Interviewer: The target is a bacterial DUF433 domain-containing protein: MVSEATYPHVTINSKGRPCIDGTRHRVIDIAADHVAHGYSAAQIVEHYPDLTPAQVHAALAYYYDHQDAMDADLMASYSASEHLRGQHTLHPKLAAARQTD

The starting antibody Fv, numbered sequentially along each chain, is: VH: EVQLQESGPSLVKPSQTLSLTCSVTGDSITSRAWSWIRKFPGNKLEYMGYINYDERTYYHPSLKSRISITRDTSKNQYYLQLNSVTTEDTATYYCASLTGFVWGAGTTVTVSS VL: DIVLTQSPATLSVTPGDSVSLSCRASQSIERRLHWYQQKSHESPRLLIKYATTLVSGIPSRFSGSGSGTDFTLSINSVETEDFGMYFCQQAMQLPPTFGGGTKLEIK

The two are predicted to dock like this:
Amino acid sequence: MVSEATYPHVTINSKGRPCIDGTRHRVIDIAADHVAHGYSAAQIVEHYPDLTPAQVHAALAYYYDHQDAMDADLMASYSASEHLRGQHTLHPKLAAARQTD
Amino acid sequence: EVQLQESGPSLVKPSQTLSLTCSVTGDSITSRAWSWIRKFPGNKLEYMGYINYDERTYYHPSLKSRISITRDTSKNQYYLQLNSVTTEDTATYYCASLTGFVWGAGTTVTVSS
Amino acid sequence: DIVLTQSPATLSVTPGDSVSLSCRASQSIERRLHWYQQKSHESPRLLIKYATTLVSGIPSRFSGSGSGTDFTLSINSVETEDFGMYFCQQAMQLPPTFGGGTKLEIK
């Protein structure tokens, strides 16, 4: 018996995150485009040349079936990225201070 | 139909630990992320933290040193522990699903000598 | 932390009036804003998700608009059951934060 993902086109990557199989796109990124930026599934498909309608709809179906957890991950992912990556774009004065180790 | 019910003491003394239980019916505790939210006198709401389906937690930074959120899947319950309470922790405490679709009725906890 | 500023603090209206409640974020939160209603002695009730999506079971007289930093909850023809507190909540950055609320009361 193969115990794989229950969704066509969605797999769990090595970091435990849902992804569109065969691509670098995470389900959470497709979800953000849809709910946070207001893009329809059709608009998402048009903006990603490497994604098919089946892949996008599978990612959104996964999102809605796991919405509480995915919404938690959206907030956690944004907060972690903003905290760490934002230091990369800090005002030169603040960035210089942090470079002193 | 999913329902949440808070239970626990209505009065806690300063420096003690506040312990609350949220009982969930109509859904499995492992199917969602679950939150604790409190409302202070004066109608100010504070998101305290959540526990995800895989038990990963988030805690508000101001509470991180004294808060714990855990669950028991066999009882279909999740819990709040808040250590070293002060009168400033007096509030109505709510359990809720993370998306906010379902809330408990709330339980008022007074911290007083 | 992202600060949400709701205005006005109190809005006094007669049933049948149409009203708009404002929520302003201290930085862009895209569409990651939710609206709640809380009547006296009740728990909060989710009305709108992600700025514009009406929750199933909420009357269609409620609607949400906006993105970025400026958001509006509109109630078309207020009914007597609509009086109470309204809160916005940002769901972009941890910790999630709430606005201070708008009290909708009978004139």
């Amino acid at each position: 018996m193969v115990s794989e993902a229950t969704y066509p086109h969605v797999t769990i990557n090595s970091k435990g995150r849902p992804c569109i199989d065969g691509t670098r796109h995470r389900v959470i990124d497709i979800a953000a485009d849809h709910v946070a930026h207001g893009y329809s599934a059709a608009q998402i498909v048009e903006h990603y040349p490497d994604l098919t309608p089946a892949q996008v709809h599978a990612a959104l179906a996964y999102y809605y079936d796991h919405q509480d957890a995915m919404d938690a991950d959206l907030m956690a992912s944004y907060s972690a990225s903003e905290h760490l990556r934002g230091q990369h774009t800090l005002h030169p004065k603040l960035a210089a201070a942090r470079q002193t180790d | 139909e999913v329902q949440l019910q808070e239970s626990g003491p209505s009065l806690v003394k300063p420096s003690q630990t506040l312990s609350l239980t949220c009982s969930v019916t109509g859904d499995s505790i492992t199917s969602r992320a679950w939150s604790w939210i409190r409302k202070f006198p004066g109608n100010k709401l504070e998101y305290m933290g959540y526990i995800n389906y895989d038990e990963r937690t988030y805690y508000h930074p101001s509470l991180k040193s004294r808060i714990s959120i855990t669950r028991d899947t066999s009882k279909n319950q999740y819990y709040l522990q808040l250590n070293s309470v002060t009168t400033e922790d007096t509030a109505t405490y709510y359990c809720a699903s993370l998306t906010g679709f379902v809330w408990g009725a709330g339980t008022t906890v007074t911290v007083s000598s | 932390d992202i600060v949400l500023t709701q205005s006005p603090a109190t809005l006094s209206v007669t049933p049948g009036d149409s009203v708009s409640l404002s929520c302003r974020a201290s930085q862009s939160i895209e569409r990651r804003l939710h609206w709640y209603q809380q009547k006296s002695h009740e728990s909060p009730r989710l009305l709108i998700k992600y700025a514009t999506t009406l929750v199933s079971g909420i009357p269609s007289r409620f609607s949400g608009s906006g993105s970025g930093t400026d958001f509006t909850l509109s109630i078309n023809s207020v009914e007597t059951e609509d009086f109470g507190m309204y809160f916005c909540q940002q769901a972009m950055q941890l910790p999630p934060t709430f606005g201070g609320g708008t009290k909708l009361e009978i004139k």

Designer: All the structures and outcomes here are model predictions, and none has been tested experimentally.

Interviewer: With H: and L: marking the binder's heavy and light chains, and target residues unprefixed, characterise the binding outcome of H:Ser97→Tyr.

Designer: Predicted binding is severely impaired. The serine, in CDR-H3, just grazes Asp68. With tyrosine there is no reliable pose, so too little room for the ring is only a guess. The starting design remains the incumbent.

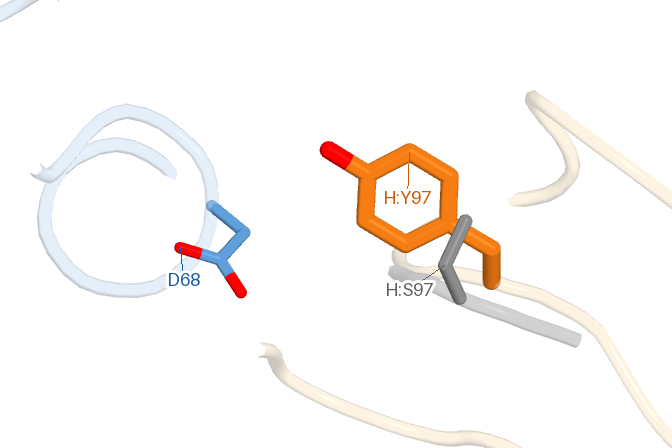
H:Ser97→Tyr near Asp68, with the old side chain gray, the new one orange and the target's residues blue. Here and below, any dashes link polar atoms that lie close in one sampled model; the text counts only contacts that most of the models share.

Interviewer: Label H:Phe101→Tyr as gain, loss or neutral for binding.

Designer: A predicted gain. This CDR-H3 phenylalanine has no consistent contact with the target, while tyrosine brushes Gln67. A hydroxyl may suit that polar neighbour, though so light a touch hardly explains the gain. This candidate becomes the incumbent.

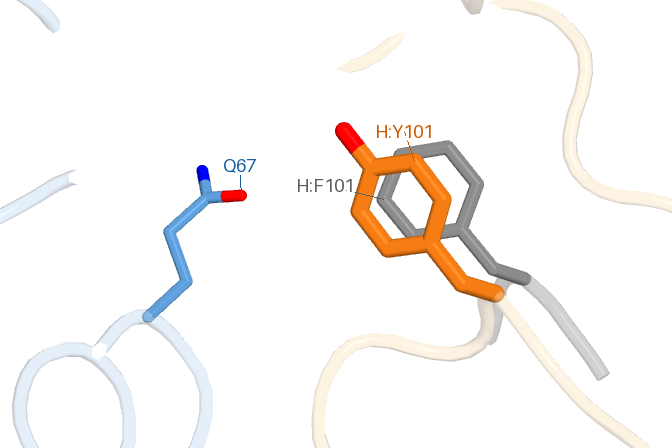
H:Phe101→Tyr beside Gln67.

Interviewer: Is binding impaired by L:Arg32→Phe?

Designer: Yes, in the prediction. The CDR-L1 arginine rests against Ala36. Phenylalanine keeps that contact and reaches Tyr78, and hydrogen bonds appear from L:Glu30 to Tyr78 and L:Tyr50 to Tyr63. However, L:Arg31 loses its backbone bond to Ala36 and its contact with Gly38, and L:Glu30 stops packing against His37. The ring seems to disturb the loop's seating, and the arginine stays.

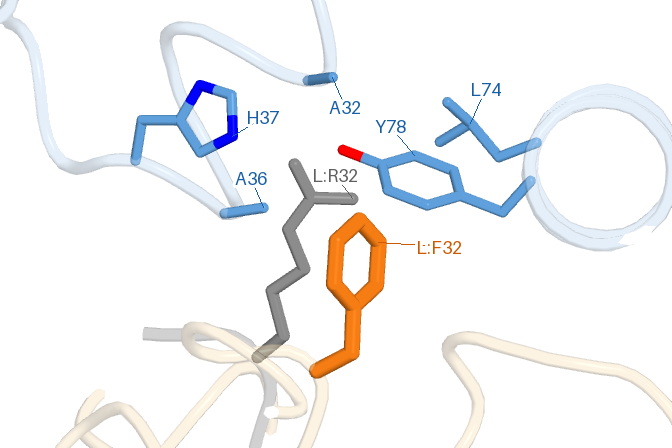
L:Arg32→Phe among the target's Ala32, Ala36, His37, Leu74 and Tyr78.

Interviewer: If we swap in L:Arg31→Val, does the binder hold on any differently?

Designer: Yes, it is expected to lose much of its hold. This CDR-L1 arginine lies against Ala36 and Gly38 and bonds to Ala36 backbone to backbone. Valine makes no lasting contact, and the L:Glu30 packing on His37 goes too. A short, branched side chain may be unable to support the same loop position. The mutation is dropped.

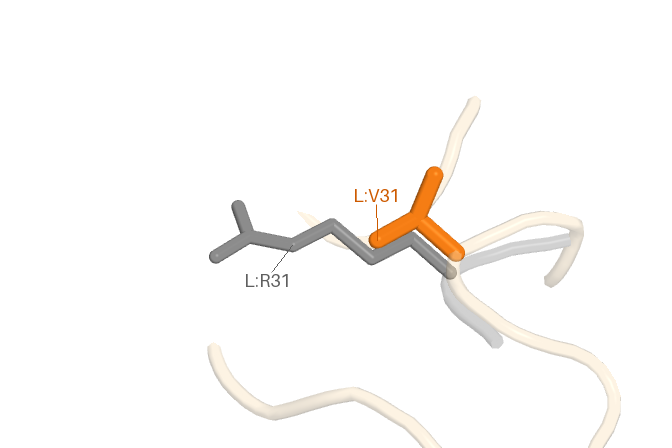
L:Arg31→Val, with the old binder laid onto the new pose and no target residue near enough to draw.

Interviewer: How would you characterise H:Thr99→Leu?

Designer: Impaired binding, as modelled. The CDR-H3 threonine packs against Gln67 and Asp68, and its backbone bonds to Asp68. Leucine retains that bond and the Gln67 contact but no longer packs on Asp68, and a new bond from L:Lys49 to Gln67 doesn't compensate. A larger, greasy side chain probably suits this polar patch poorly. The incumbent stands.

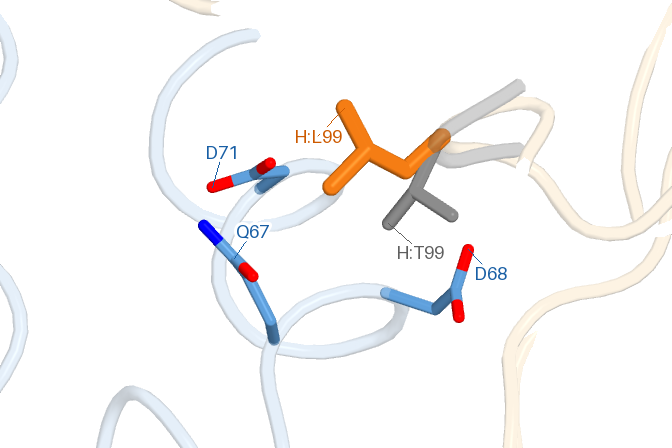
H:Thr99→Leu beside Gln67, Asp68 and Asp71.

Interviewer: Is H:Ser97→Arg a gain, a loss or neutral?

Designer: A large predicted loss. Where serine barely meets Asp68, arginine packs against it and forms a salt bridge. But H:Leu98 and H:Thr99 both lose their backbone bonds to Asp68. I infer that fitting in a long side chain displaces the loop, at a cost the charge pair can't repay. We keep the serine.

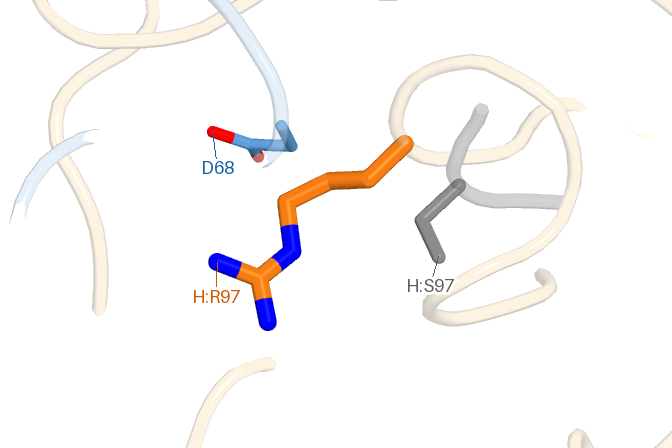
H:Ser97→Arg next to Asp68.

Interviewer: Is binding impaired by H:Ser97→Thr together with H:Thr99→Ser?

Designer: Not at all; it's predicted to be enhanced. H:Thr97 grazes Asp68 just as serine does. H:Ser99 gives up the threonine's packing on Gln67, keeps its hold on Asp68, and adds hydrogen bonds to Asp71 and the backbones of Gln67 and Asp68. H:Leu98 also settles against Asp68. A small hydroxyl side chain plausibly fits among these polar groups, but neither mutation can be credited alone. Both enter the incumbent.

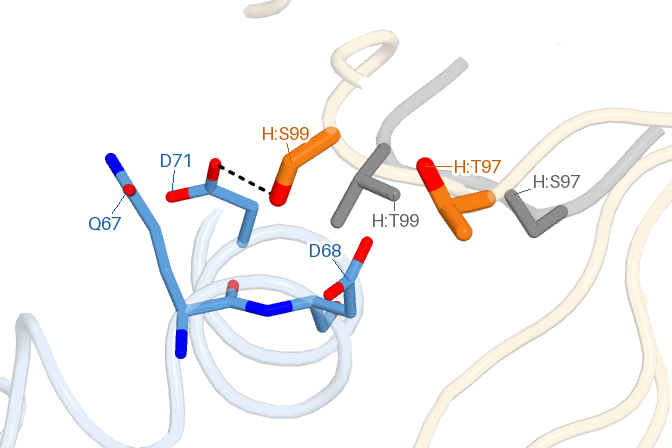
H:Ser97→Thr and H:Thr99→Ser with Gln67, Asp68 and Asp71.

Interviewer: Does L:Glu30→Leu change the binder's hold?

Designer: Yes, the computed hold is far weaker. The CDR-L1 glutamate packs against His37 and hydrogen-bonds to it. Leucine touches His37 and Ala36 but has no polar group to make that bond. Across the interface, H:Ser99 loses its bonds to Asp71 and the target backbone. His37 appears to want a polar partner, and the glutamate is retained.

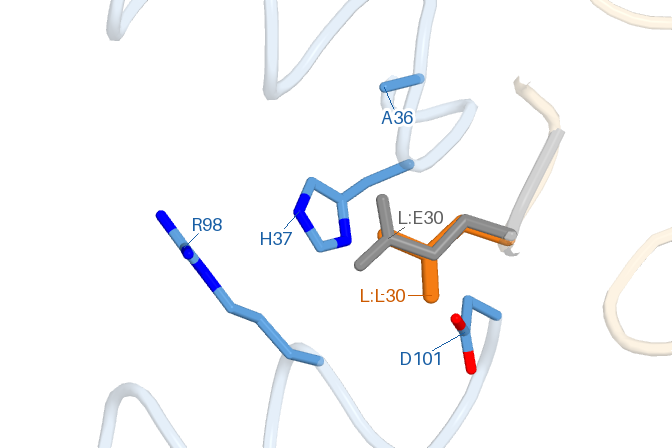
L:Glu30→Leu with the target's Ala36, His37, Arg98 and Asp101.

Interviewer: Characterise the outcome of H:Ser99→Leu.

Designer: Predicted binding is badly impaired. Leucine keeps the backbone bond to Asp68 and presses on Gln67 and Asp71, but the serine's hydroxyl bonds vanish. So do the H:Leu98 backbone bond to Asp68 and the salt bridge between Asp71 and the framework residue L:Lys49. Hydrophobic bulk probably crowds out the aspartates' polar partners. Serine stays.

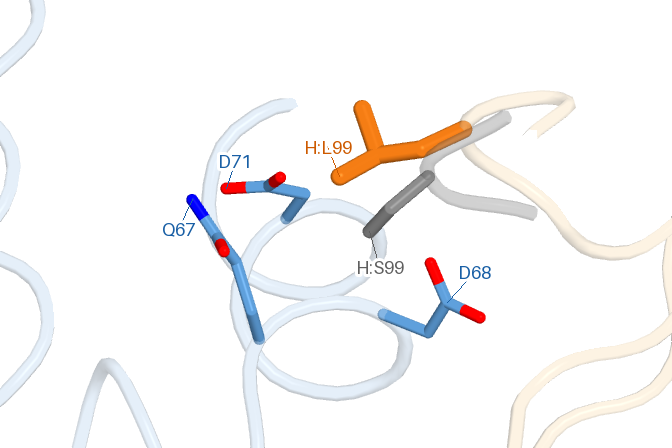
H:Ser99→Leu against Gln67, Asp68 and Asp71.

Interviewer: Gain, loss or neutral for H:Tyr101→Gly?

Designer: Neutral, by prediction. In the incumbent, the tyrosine now packs against Gln67 and hydrogen-bonds to it. Glycine loses that hold, and H:Ser99 loses its bonds to the target backbone. The contacts don't explain why this costs so little, but the tyrosine looks dispensable. With no improvement, the incumbent is unchanged.

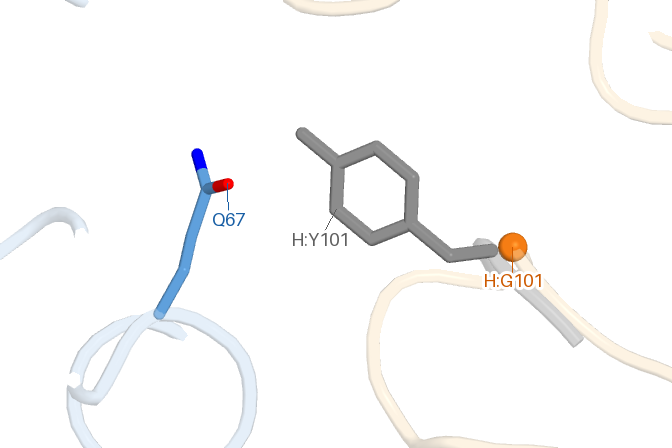
H:Tyr101→Gly near Gln67.

Interviewer: Is binding impaired by H:Ser99→Tyr?

Designer: Yes, heavily, according to the model. No trustworthy pose emerges, so I can't describe new contacts. Tyrosine has a hydroxyl too, but at the far end of a ring that probably can't fit where serine nestles by Gln67, Asp68 and Asp71. The candidate is set aside.

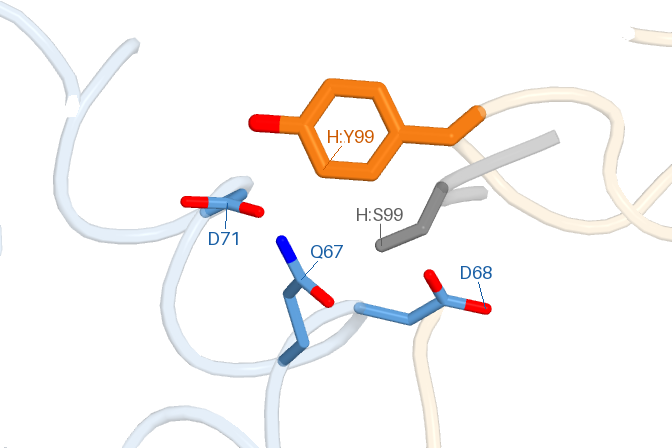
H:Ser99→Tyr with Gln67, Asp68 and Asp71.

Interviewer: If we swap in H:Ala33→Thr and H:Ser99→Glu, does it hold on any differently?

Designer: Yes, its predicted hold drops sharply. The CDR-H1 alanine skims Asp68, Ala69 and Ala72, while threonine makes a backbone bond to Asp68. Glutamate replaces the serine's hydrogen bonds with a negative charge beside Asp68. The salt bridges from H:Arg32 to Asp68 and H:Arg56 to Asp73 also disappear. Repulsion is a likely contributor, though the mutations' effects can't be separated. Neither is kept.

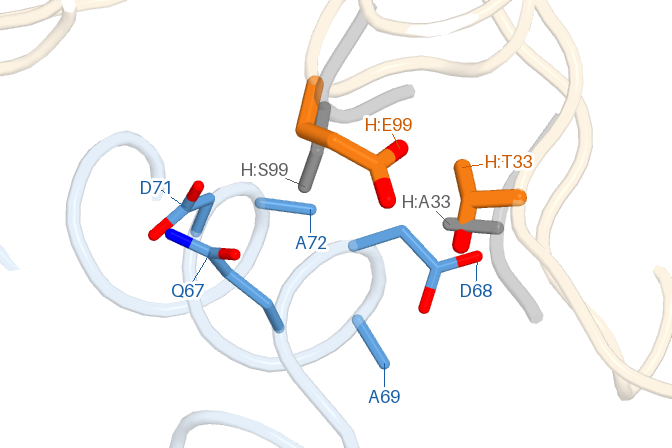
H:Ala33→Thr and H:Ser99→Glu among Gln67, Asp68, Ala69, Asp71 and Ala72.

Interviewer: Characterise the binding outcome of L:Leu94→Pro.

Designer: Greatly impaired, in the model. This CDR-L3 leucine lies against Met75 and Ala76, and its backbone bonds to Ser79. Proline only brushes Ser79, and some CDR-H3 contacts with Gln67 and Asp68 fall away. Proline has less hydrophobic reach, lacks a backbone NH and constrains the loop, any of which could matter. Leucine remains.

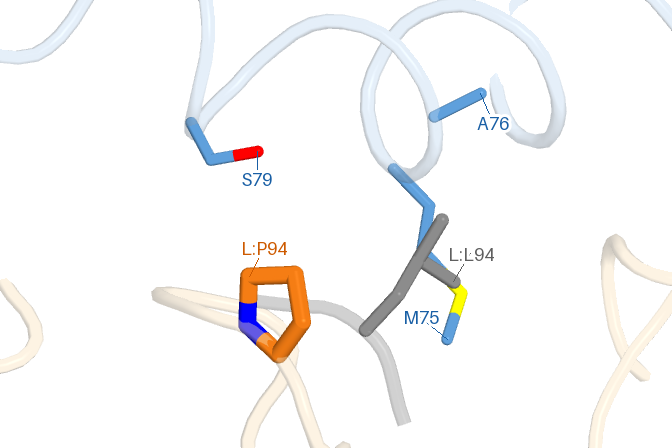
L:Leu94→Pro beside Met75, Ala76 and Ser79.

Interviewer: Label H:Ala33→Gly with L:Arg32→Phe as gain, loss or neutral.

Designer: A large computed loss. Glycine gives up the alanine's light contacts, while phenylalanine again adds Tyr78 to the Ala36 contact. H:Tyr50 comes off Ala72, and H:Leu98 off Asp68. The phenylalanine is unfavorable alone in an earlier incumbent, so I can't say how much the missing methyl adds. Both are discarded.

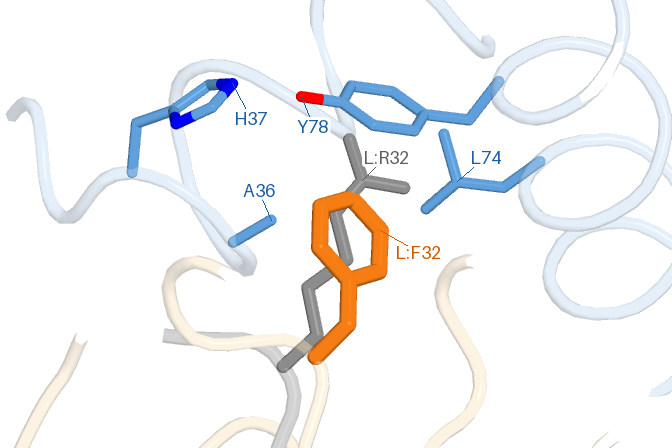
L:Arg32→Phe with Ala36, His37, Leu74 and Tyr78.

Interviewer: Is binding impaired by H:Ser99→Thr combined with L:Arg32→Phe?

Designer: Yes, it's predicted to be much weaker. Threonine still bonds to Asp68, but only packs against Gln67 and Asp71, where serine makes hydrogen bonds. H:Leu98 loses its backbone bond to Asp68. Phenylalanine spreads from Ala36 onto Leu74 and Tyr78, yet extra contact evidently needn't mean a better fit. The blame can't be divided, and the incumbent stands.

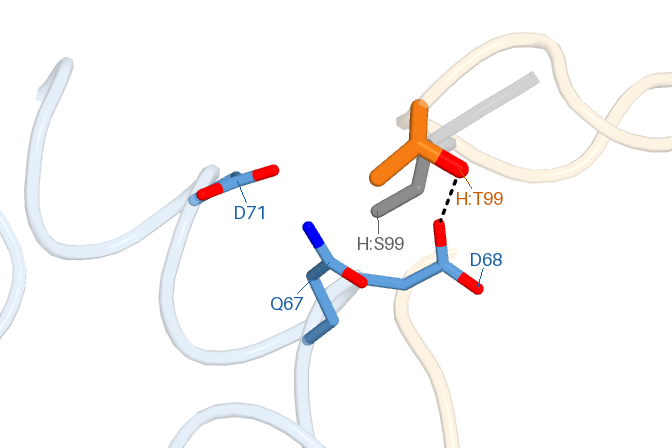
H:Ser99→Thr beside Gln67, Asp68 and Asp71.

Interviewer: With H:Leu98→Thr, does the binder hold on any differently?

Designer: Not really; the predicted hold is about the same. The CDR-H3 leucine covers Asp68, Asp71, Ala72 and Met75. Threonine keeps only the Ala72 packing and the backbone bond to Asp68, while H:Thr97 gains a bond to Asp68. That may offset the lost packing, or the backbone may matter more here than the side chain. We stay with leucine.

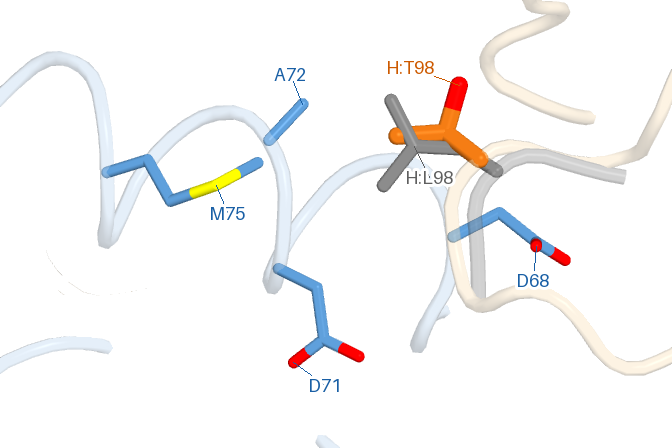
H:Leu98→Thr among Asp68, Asp71, Ala72 and Met75.

Interviewer: Characterise the binding outcome of L:Gln93→Leu.

Designer: Improved binding is predicted. The CDR-L3 glutamine packs only on Tyr78, whereas leucine also reaches Ser79 and Glu82 along the same helix. It probably sits better against the aromatic ring and its neighbours' nonpolar carbons, and it sacrifices no hydrogen bond to the target. This becomes the incumbent.

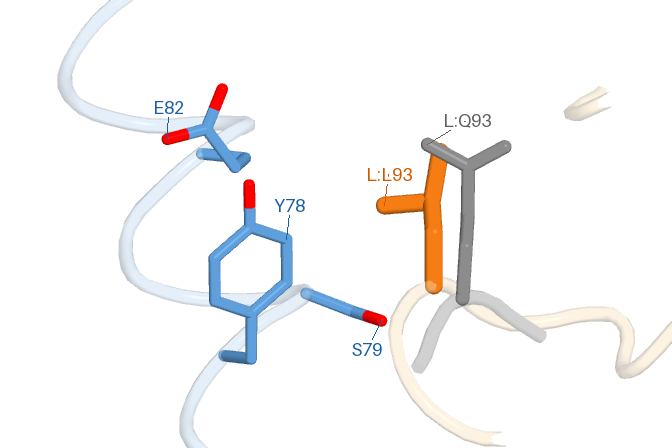
L:Gln93→Leu against Tyr78, Ser79 and Glu82.

Interviewer: Which design is best overall?

Designer: That one, carrying H:Ser97→Thr, H:Thr99→Ser, H:Phe101→Tyr and L:Gln93→Leu. Its interface is modelled with confidence, and it is predicted to bind far better than the start.

Its sequence is: VH: EVQLQESGPSLVKPSQTLSLTCSVTGDSITSRAWSWIRKFPGNKLEYMGYINYDERTYYHPSLKSRISITRDTSKNQYYLQLNSVTTEDTATYYCATLSGYVWGAGTTVTVSS VL: DIVLTQSPATLSVTPGDSVSLSCRASQSIERRLHWYQQKSHESPRLLIKYATTLVSGIPSRFSGSGSGTDFTLSINSVETEDFGMYFCQQAMLLPPTFGGGTKLEIK

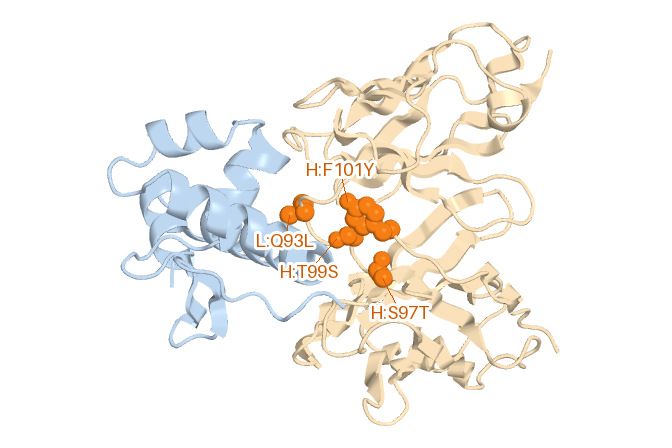
The whole final complex, with the target pale blue, the binder pale orange and the side chains that differ from the start as orange spheres.

Interviewer: What does this target want from a binder?

Designer: The predictions favor small, polar side chains facing Gln67, Asp68 and Asp71. That means serine at H:99 paired with threonine at H:97, with the backbone bonds from H:98 and H:99 to Asp68 intact. Positive residues surround this acidic stretch: H:Arg32 pairs with Asp68, L:Lys49 with Asp71 and H:Arg56 with Asp73. Tyrosine beats phenylalanine at H:101, though glycine does about as well, and H:98 accepts leucine or threonine.

Further along the helix, from Met75 to Glu82, they favor hydrophobic packing from leucines at L:93 and L:94. Around Ala36 and His37, they favor keeping L:Glu30 as a hydrogen-bond partner, along with L:Arg31 and L:Arg32.

They disfavor bulk at H:97 or H:99, probably a negative charge beside Asp68, and proline at L:94. In CDR-L1, they go against leucine at L:30, valine at L:31 and phenylalanine at L:32. Even a new salt bridge or broader packing tends to fare worse when the neighbouring backbone bonds are lost.